# Editing a nanobody against a COQ10 START domain protein

A protein surface built from strands and loops poses a mixed chemical problem. Its nonpolar side chains favor burial, while its backbone groups and charges need new partners when they lose contact with water. The site studied here, on the coenzyme Q-binding protein COQ10 START domain-containing protein from Actinomycetes, presented both kinds of surface.

Target sequence: MTTRVLKVTVPATAAEVIERLADQTAFPSYAEDILSVSADGDAAGAEDGSGGGDGRQAWVLAFRGGTAGWVQDVRRTGPAGEGPHRIAFEQVSGDFQELKGSWTSTDVPGGGSEVAFEISYRTSVPHLAGAIDSAVGHVLVRSAHQVVSAVAGGPVRVTDGHYYLGDPTEHLRQS

Starting nanobody (VHH): QVQLQESGGGLVQAGGSLRLSCAASGNIFSTHSLGWYRQAPGKEREFVAAISWNGITYYADSVKGRFTISRDNAKNTVYLQMNSLKPEDTAVYYCASFFSGYWGQGTQVTVSS

Here is the predicted structure of the unmutated complex.
Amino acid sequence: MTTRVLKVTVPATAAEVIERLADQTAFPSYAEDILSVSADGDAAGAEDGSGGGDGRQAWVLAFRGGTAGWVQDVRRTGPAGEGPHRIAFEQVSGDFQELKGSWTSTDVPGGGSEVAFEISYRTSVPHLAGAIDSAVGHVLVRSAHQVVSAVAGGPVRVTDGHYYLGDPTEHLRQS
Amino acid sequence: QVQLQESGGGLVQAGGSLRLSCAASGNIFSTHSLGWYRQAPGKEREFVAAISWNGITYYADSVKGRFTISRDNAKNTVYLQMNSLKPEDTAVYYCASFFSGYWGQGTQVTVSS
């Protein structure tokens, strides 16, 4: 089980950030390696006034010139109107052995909020696991940074997860 | 058991076309992304194209507009239609579920000038 974290501070409030993150079908427009996010089967639950973001989604992510695809359940949790606000997700089927994570947003004294992205995953390629896990971790954290930058309402300051924002495989990508 | 079996390779003149097939076990076919990778002599294996279980496609820049990946759910088969072939497309082509570590044995494609 590999865990990756990105923490940032942003000018938007915790509630504003979480509302913007709740529409994950917008993420492909924010992050180049998120190829597709579409509602799958249970999207009607997200439209019934439950606070948005709940439901089942099909994801496709580019990785080293290939793709990872999966279906995940998404659930918004935590107290309405008060922090921390949380969107949790977990794979129900797909390319990972296991994948789960969350977005959390908490108001900061003096204005703005701290946003945390956490993801845990396991692949089934034991002898390549280190190289694959590293490449997947960089794509996931870079994509999370691009997403949060799109919804931040201004400058983003990274406070944790800098290690994964460098791309050690960038010279291998064809563009 | 997971099995990936390629077919359709061969010798073709530059500018010609080939279609590769990858037969996959039903459980991996319905739940995983499948793709094509190629390796020329003396070169590293490189990505060609991928298709997710729900039909989302992704291509290497070197093959965009010339190659098309597709799937036939009734036959549990992924296809790579290769048009406008060039000598630099000469390689062994592998069908794979890269994230899961499943690879076919490969099929040779040779493009002569």

All structures and outcomes below were predicted by a model, not measured, and real binding may differ. Residues are numbered sequentially along each chain, not by an antibody scheme.

In the starting model, the binder's CDR2 loop lay across target strands bearing Leu35, Val60 and Val71. CDR1 met target Gly69 and Asp95, and CDR3 reached target Phe63 and Ile132. Each mutant was made from, and compared with, the best design so far, called the parent sequence.

## 1. S33V

Carrying S33V, the nanobody was predicted to bind far more weakly than the parent sequence. Binder Ser33, in CDR1, had hydrogen-bonded to the backbone of target Gly69 and, through both side chain and backbone, to target Asp95. The mutant had no reliable bound position, plausibly because valine offers these polar groups no hydroxyl.

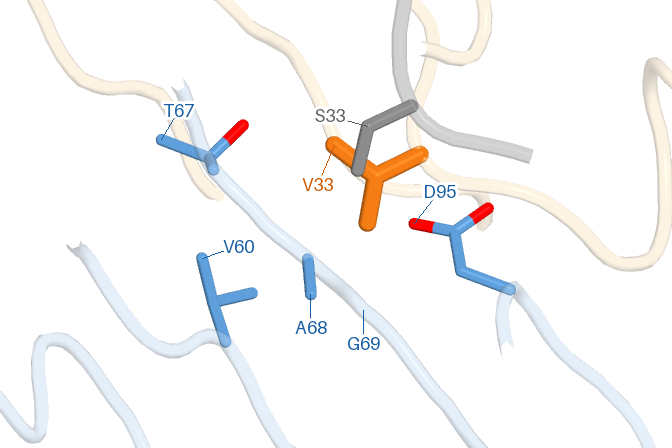
S33V, with the old side chain in gray, the new one in orange, and target Val60, Gly69 and Asp95 among the residues in blue. Throughout, dashed lines are the polar contacts of just the one model drawn; the text follows the consensus of the predictions, so the two can differ.

## 2. Y58Q

Due to Y58Q, the modelled interaction was severely undermined. Binder Tyr58, in CDR2, had rested against target Leu35, Ala62, Gly66 and Thr67. With glutamine, the model could not place the binder confidently. In this background, a flexible amide apparently could not stand in for the broad ring.

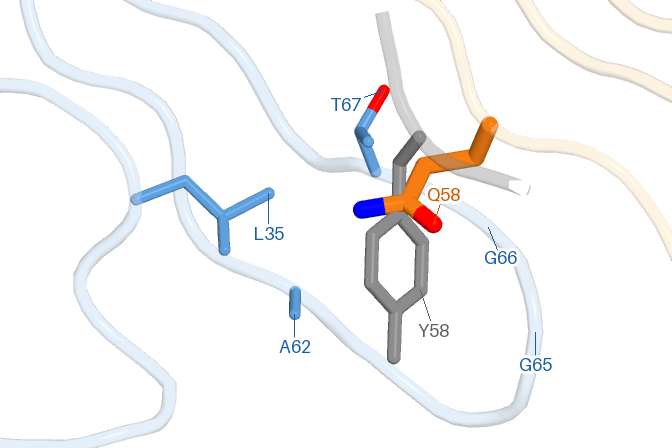
Y58Q beside target Leu35, Ala62, Gly66 and Thr67.

## 3. S33H and A50R

With S33H and A50R in place, predicted binding was far weaker than for the parent sequence. Histidine replaced the hydrogen-bonding serine, and a long, charged arginine replaced binder Ala50, which had touched target Thr67 from CDR2. No dependable complex emerged. Either larger side chain could have crowded the interface.

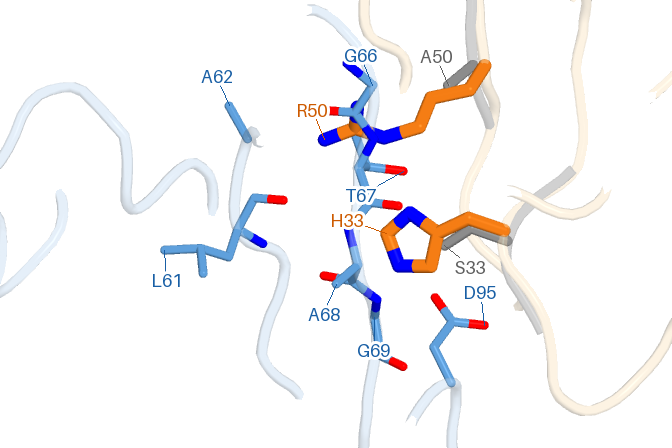
S33H and A50R laid onto the earlier design's pose, with target Thr67, Gly69 and Asp95.

## 4. Y58N and S100G

Carrying Y58N and S100G, the nanobody was expected to be a much weaker binder. It gave up the ring lying against target Leu35 and Ala62, along with a CDR3 serine that had grazed target Asp95, Ser124 and Val125. Its placement became uncertain, and the effects of the two edits could not be separated.

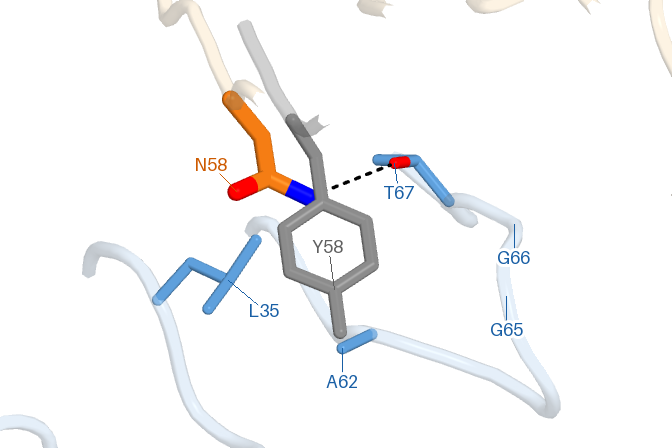
Y58N beside target Leu35, Ala62 and Thr67.

## 5. S52V

S52V greatly undermined the computed interaction. Binder Ser52, in CDR2, had only brushed target Val60, yet the mutant found no convincing pose. So light a contact did not explain the loss, though a branched side chain may have lacked room.

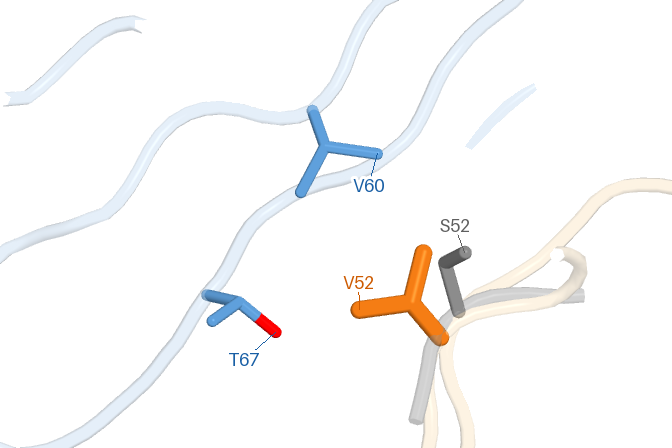
S52V beside target Val60 and Thr67.

## 6. H32L and F98G

With H32L and F98G in place, modelled binding was much weaker. Binder His32 in CDR1 had leaned on target Asp95, and binder Phe98 in CDR3 on target Phe63 and Ile132. The mutant could not be positioned reliably. Leucine is a poor partner for a carboxylate and glycine leaves nonpolar surface uncovered, so either edit might have been responsible.

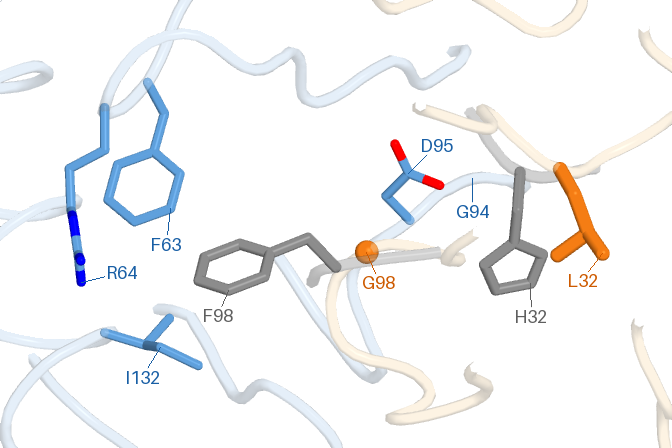
F98G and H32L laid onto the earlier design's pose, with target Phe63, Asp95 and Ile132.

## 7. I56W and G101L

Carrying I56W and G101L, the nanobody was predicted to bind far less well. Binder Ile56 in CDR2 had sat against target Ser36 and Val60, while binder Gly101 in CDR3 had scarcely reached target Val125. Both edits added bulk, which may be why no clear binding arrangement remained.

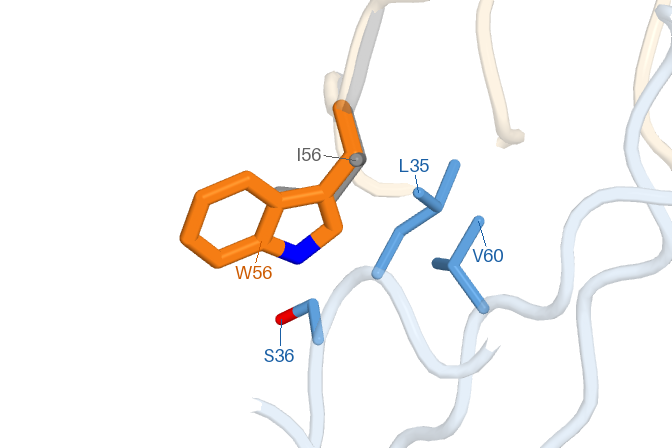
I56W laid onto the earlier design's pose, with target Leu35, Ser36 and Val60.

## 8. S33D

Due to S33D, the predicted interaction was sharply undermined, and the starting design remained the parent sequence. No trustworthy pose replaced the one in which binder Ser33 bonded to target Gly69 and Asp95. Aspartate, like valine, lacks the hydroxyl donor, and its charge would probably repel Asp95.

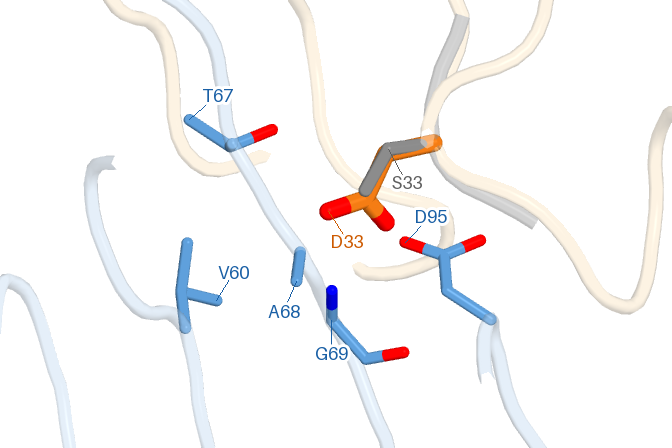
S33D laid onto the earlier design's pose, with target Gly69 and Asp95.

## 9. Y58N and F99L

With Y58N and F99L in place, predicted binding was far stronger, and this mutant became the parent sequence. Binder Asn58 kept the contact with target Leu35, gave up Ala62 and Gly66, and hydrogen-bonded to Thr67, which binder Ala50 no longer touched.

In CDR3, Leu99 retained the phenylalanine's contacts with target Phe63, Ala68 and Asp95 but lost Thr67, Thr123, Ile132 and Val136. It gained target Phe96 and a backbone-to-backbone hydrogen bond with target Ser124. Binder Ser100 also formed a hydrogen bond to the backbone of target Asp95.

The smaller leucine may have let the loop settle against the target backbone. Neither edit was tested alone, however, and Y58N had fared badly alongside S100G, so the gain belonged to the pair.

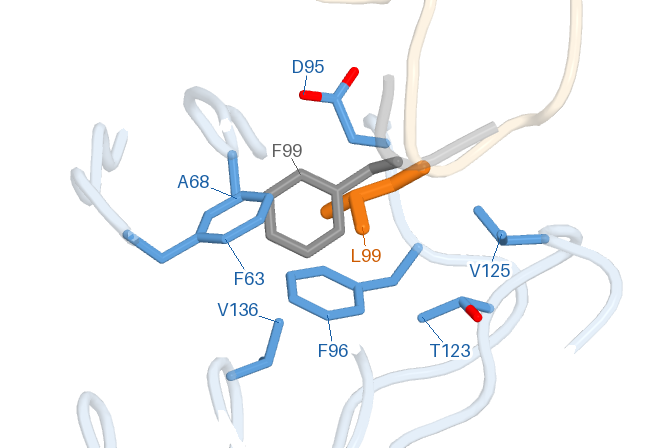
F99L among target Phe63, Ala68, Asp95 and Phe96.

## 10. T31H

Carrying T31H, the nanobody was expected to be a weaker binder than the new parent sequence. Binder Thr31, in CDR1, had skimmed target Ser93 and Gly94, and histidine added only a glancing contact with Asp95. Meanwhile, binder His32 lost its packing against target Gly94, and binder Trp53 lost target Ala58. The larger residue seemingly disturbed its neighbors.

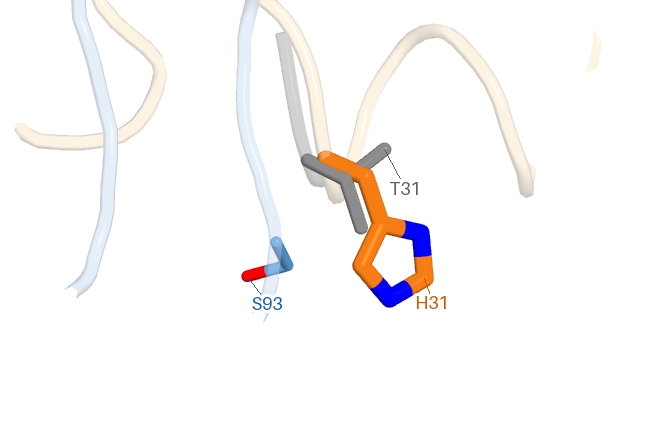
T31H beside target Ser93.

## 11. W53I and S100K

Together, W53I and S100K badly undermined the modelled interaction. Binder Trp53, in CDR2, had covered target Ala58 and Val71, whereas isoleucine made no lasting contact. Binder Lys100 lay along target Asp95 and bonded to the backbone of Phe96 instead of that of Asp95. Binder His32 lost both its hydrogen bond and its packing with target Gly94. The lysine's new contacts apparently did not offset these losses.

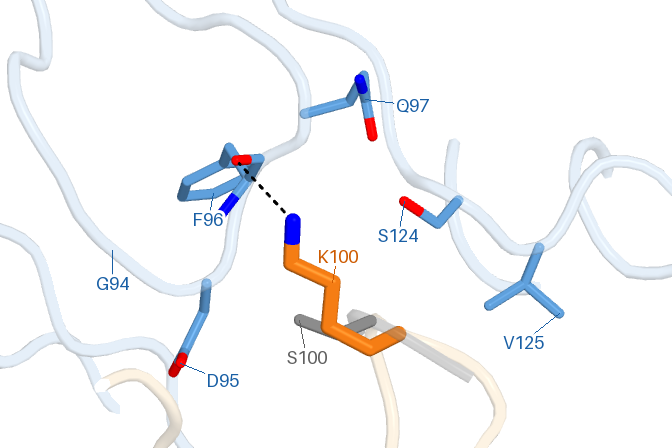
S100K beside target Gly94, Asp95 and Phe96.

## 12. W53F

With W53F in place, computed binding was stronger, and the edit joined the parent sequence. Binder Phe53 kept target Ala58 and Val71 and added Gly69 and Trp70. A compact, flat ring probably fitted this strand surface better than the larger tryptophan, while offering a face that isoleucine lacked.

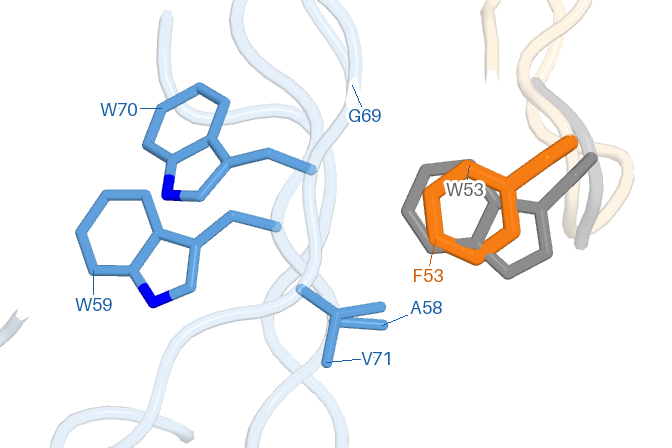
W53F beside target Ala58, Gly69, Trp70 and Val71.

## 13. S52A and I56V

Carrying S52A and I56V, the nanobody was predicted to bind much like the parent sequence, which was retained. Binder Ser52 by now packed against target Val60, and alanine did the same, suggesting that the hydroxyl was dispensable. Binder Val56 held target Ser36 and Val60 but lost Leu35.

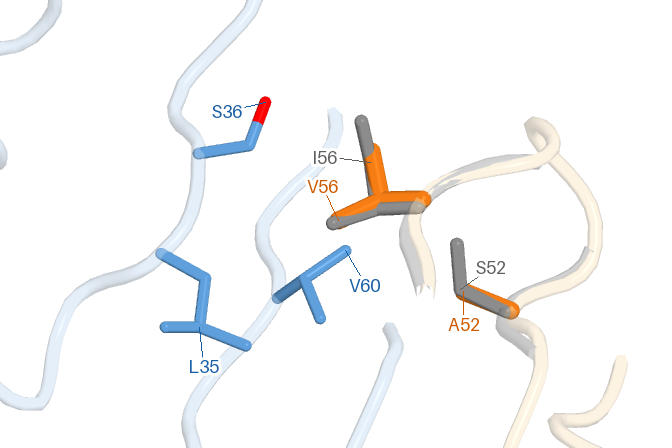
I56V and S52A beside target Leu35, Ser36 and Val60.

## 14. S33L and S100R

Due to S33L and S100R, the computed interaction was heavily undermined. Both binder serines had hydrogen-bonded to target Asp95, and their bulky replacements left no well-defined complex. Arginine might seem a natural partner for aspartate, but any such attraction did not rescue this pair.

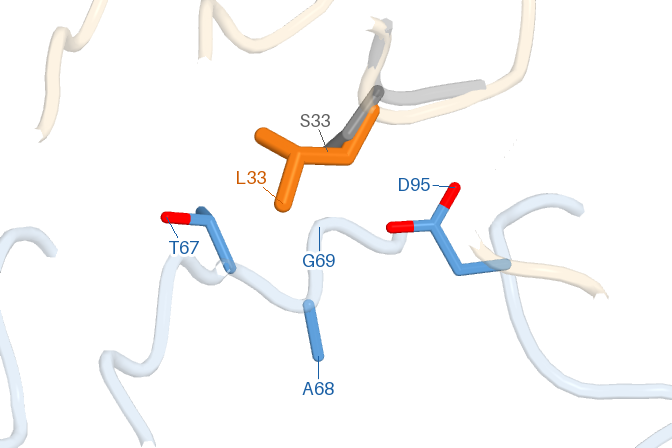
S33L laid onto the earlier design's pose, with target Gly69 and Asp95.

## 15. S100G

With S100G in place, predicted binding was weaker than for the parent sequence. Glycine lost the serine's bond to the backbone of target Asp95 and only brushed Asp95 and Ser124. Binder His32 again lost its hold on target Gly94, although binder Tyr37 gained contact with target Gly65. The serine may therefore have helped to steady CDR1 as well as CDR3.

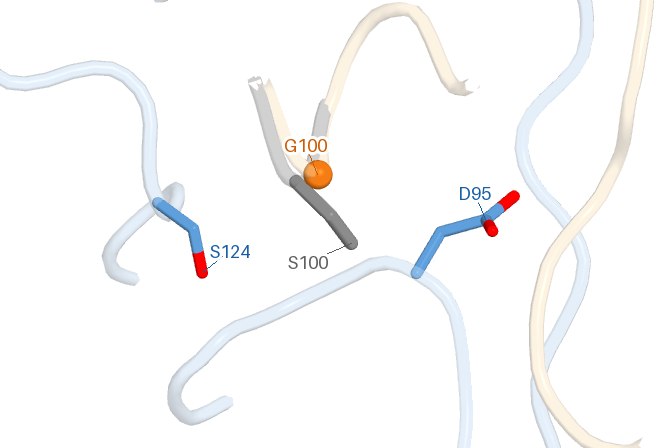
S100G beside target Asp95 and Ser124.

## 16. I56V

Carrying I56V alone, the nanobody was expected to bind about as well as before, and the edit was not kept. Valine preserved the contacts with target Leu35, Ser36 and Val60, so isoleucine's extra carbon seemed to add little.

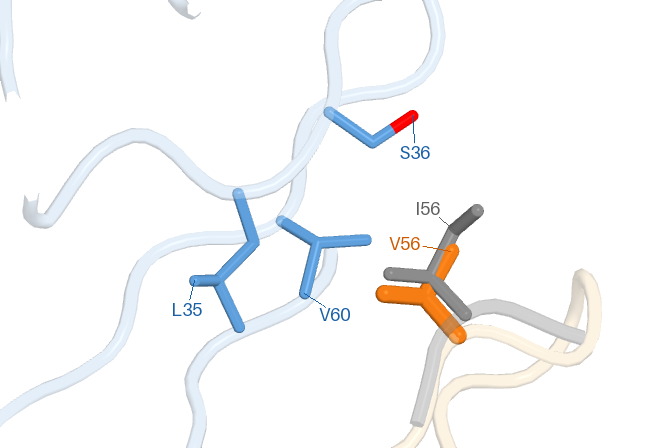
I56V beside target Leu35, Ser36 and Val60.

## 17. N54Y and L99E

Due to N54Y and L99E, the predicted interaction was severely undermined. Binder Asn54, in CDR2, had lain just within reach of target Ser38, Ala58 and Val60, while binder Leu99 had nestled among target Phe63, Ala68, Asp95 and Phe96. The model found no secure placement. Burying glutamate near Asp95 was a plausible cause, but the bulky tyrosine could also have contributed.

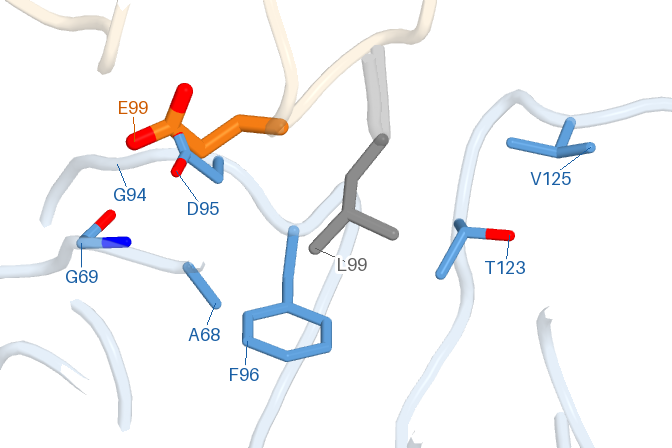
L99E laid onto the earlier design's pose, with target Ala68, Asp95 and Phe96.

## What the target wants from a binder

The best design was mutant 12, which carried W53F, Y58N and F99L and was predicted to bind far better than the start.

Final sequence: QVQLQESGGGLVQAGGSLRLSCAASGNIFSTHSLGWYRQAPGKEREFVAAISFNGITNYADSVKGRFTISRDNAKNTVYLQMNSLKPEDTAVYYCASFLSGYWGQGTQVTVSS

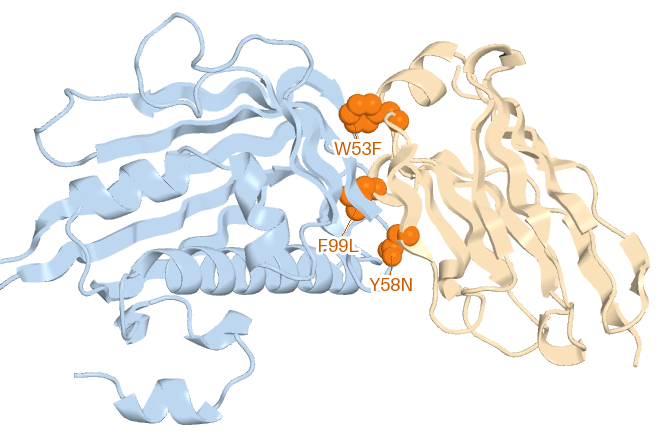
The final complex, with the target in pale blue, the binder in pale orange, and side chains that differ from the start as orange spheres.

The predictions favored small hydrogen-bonding residues around target Asp95, namely binder Ser33 and Ser100, with binder His32 bonded to neighboring Gly94. Nonpolar packing surrounded this polar center. Binder Phe53 lay on the strands, binder Phe98 met target Phe63 and Ile132, and either isoleucine or valine served at binder position 56. Binder Asn58 and Leu99 were favored as a pair, and framework Tyr37 and Phe47 met the target loop at Gly65.

The predictions argued against replacing binder Ser33 or Ser100, against histidine at position 31, and against valine at 52, where serine or alanine sufficed. Less certainly, because the edits came in pairs, they disfavored added bulk at binder positions 50, 54, 56 and 101, loss of the ring at 53 or 98, and a negative charge at 99.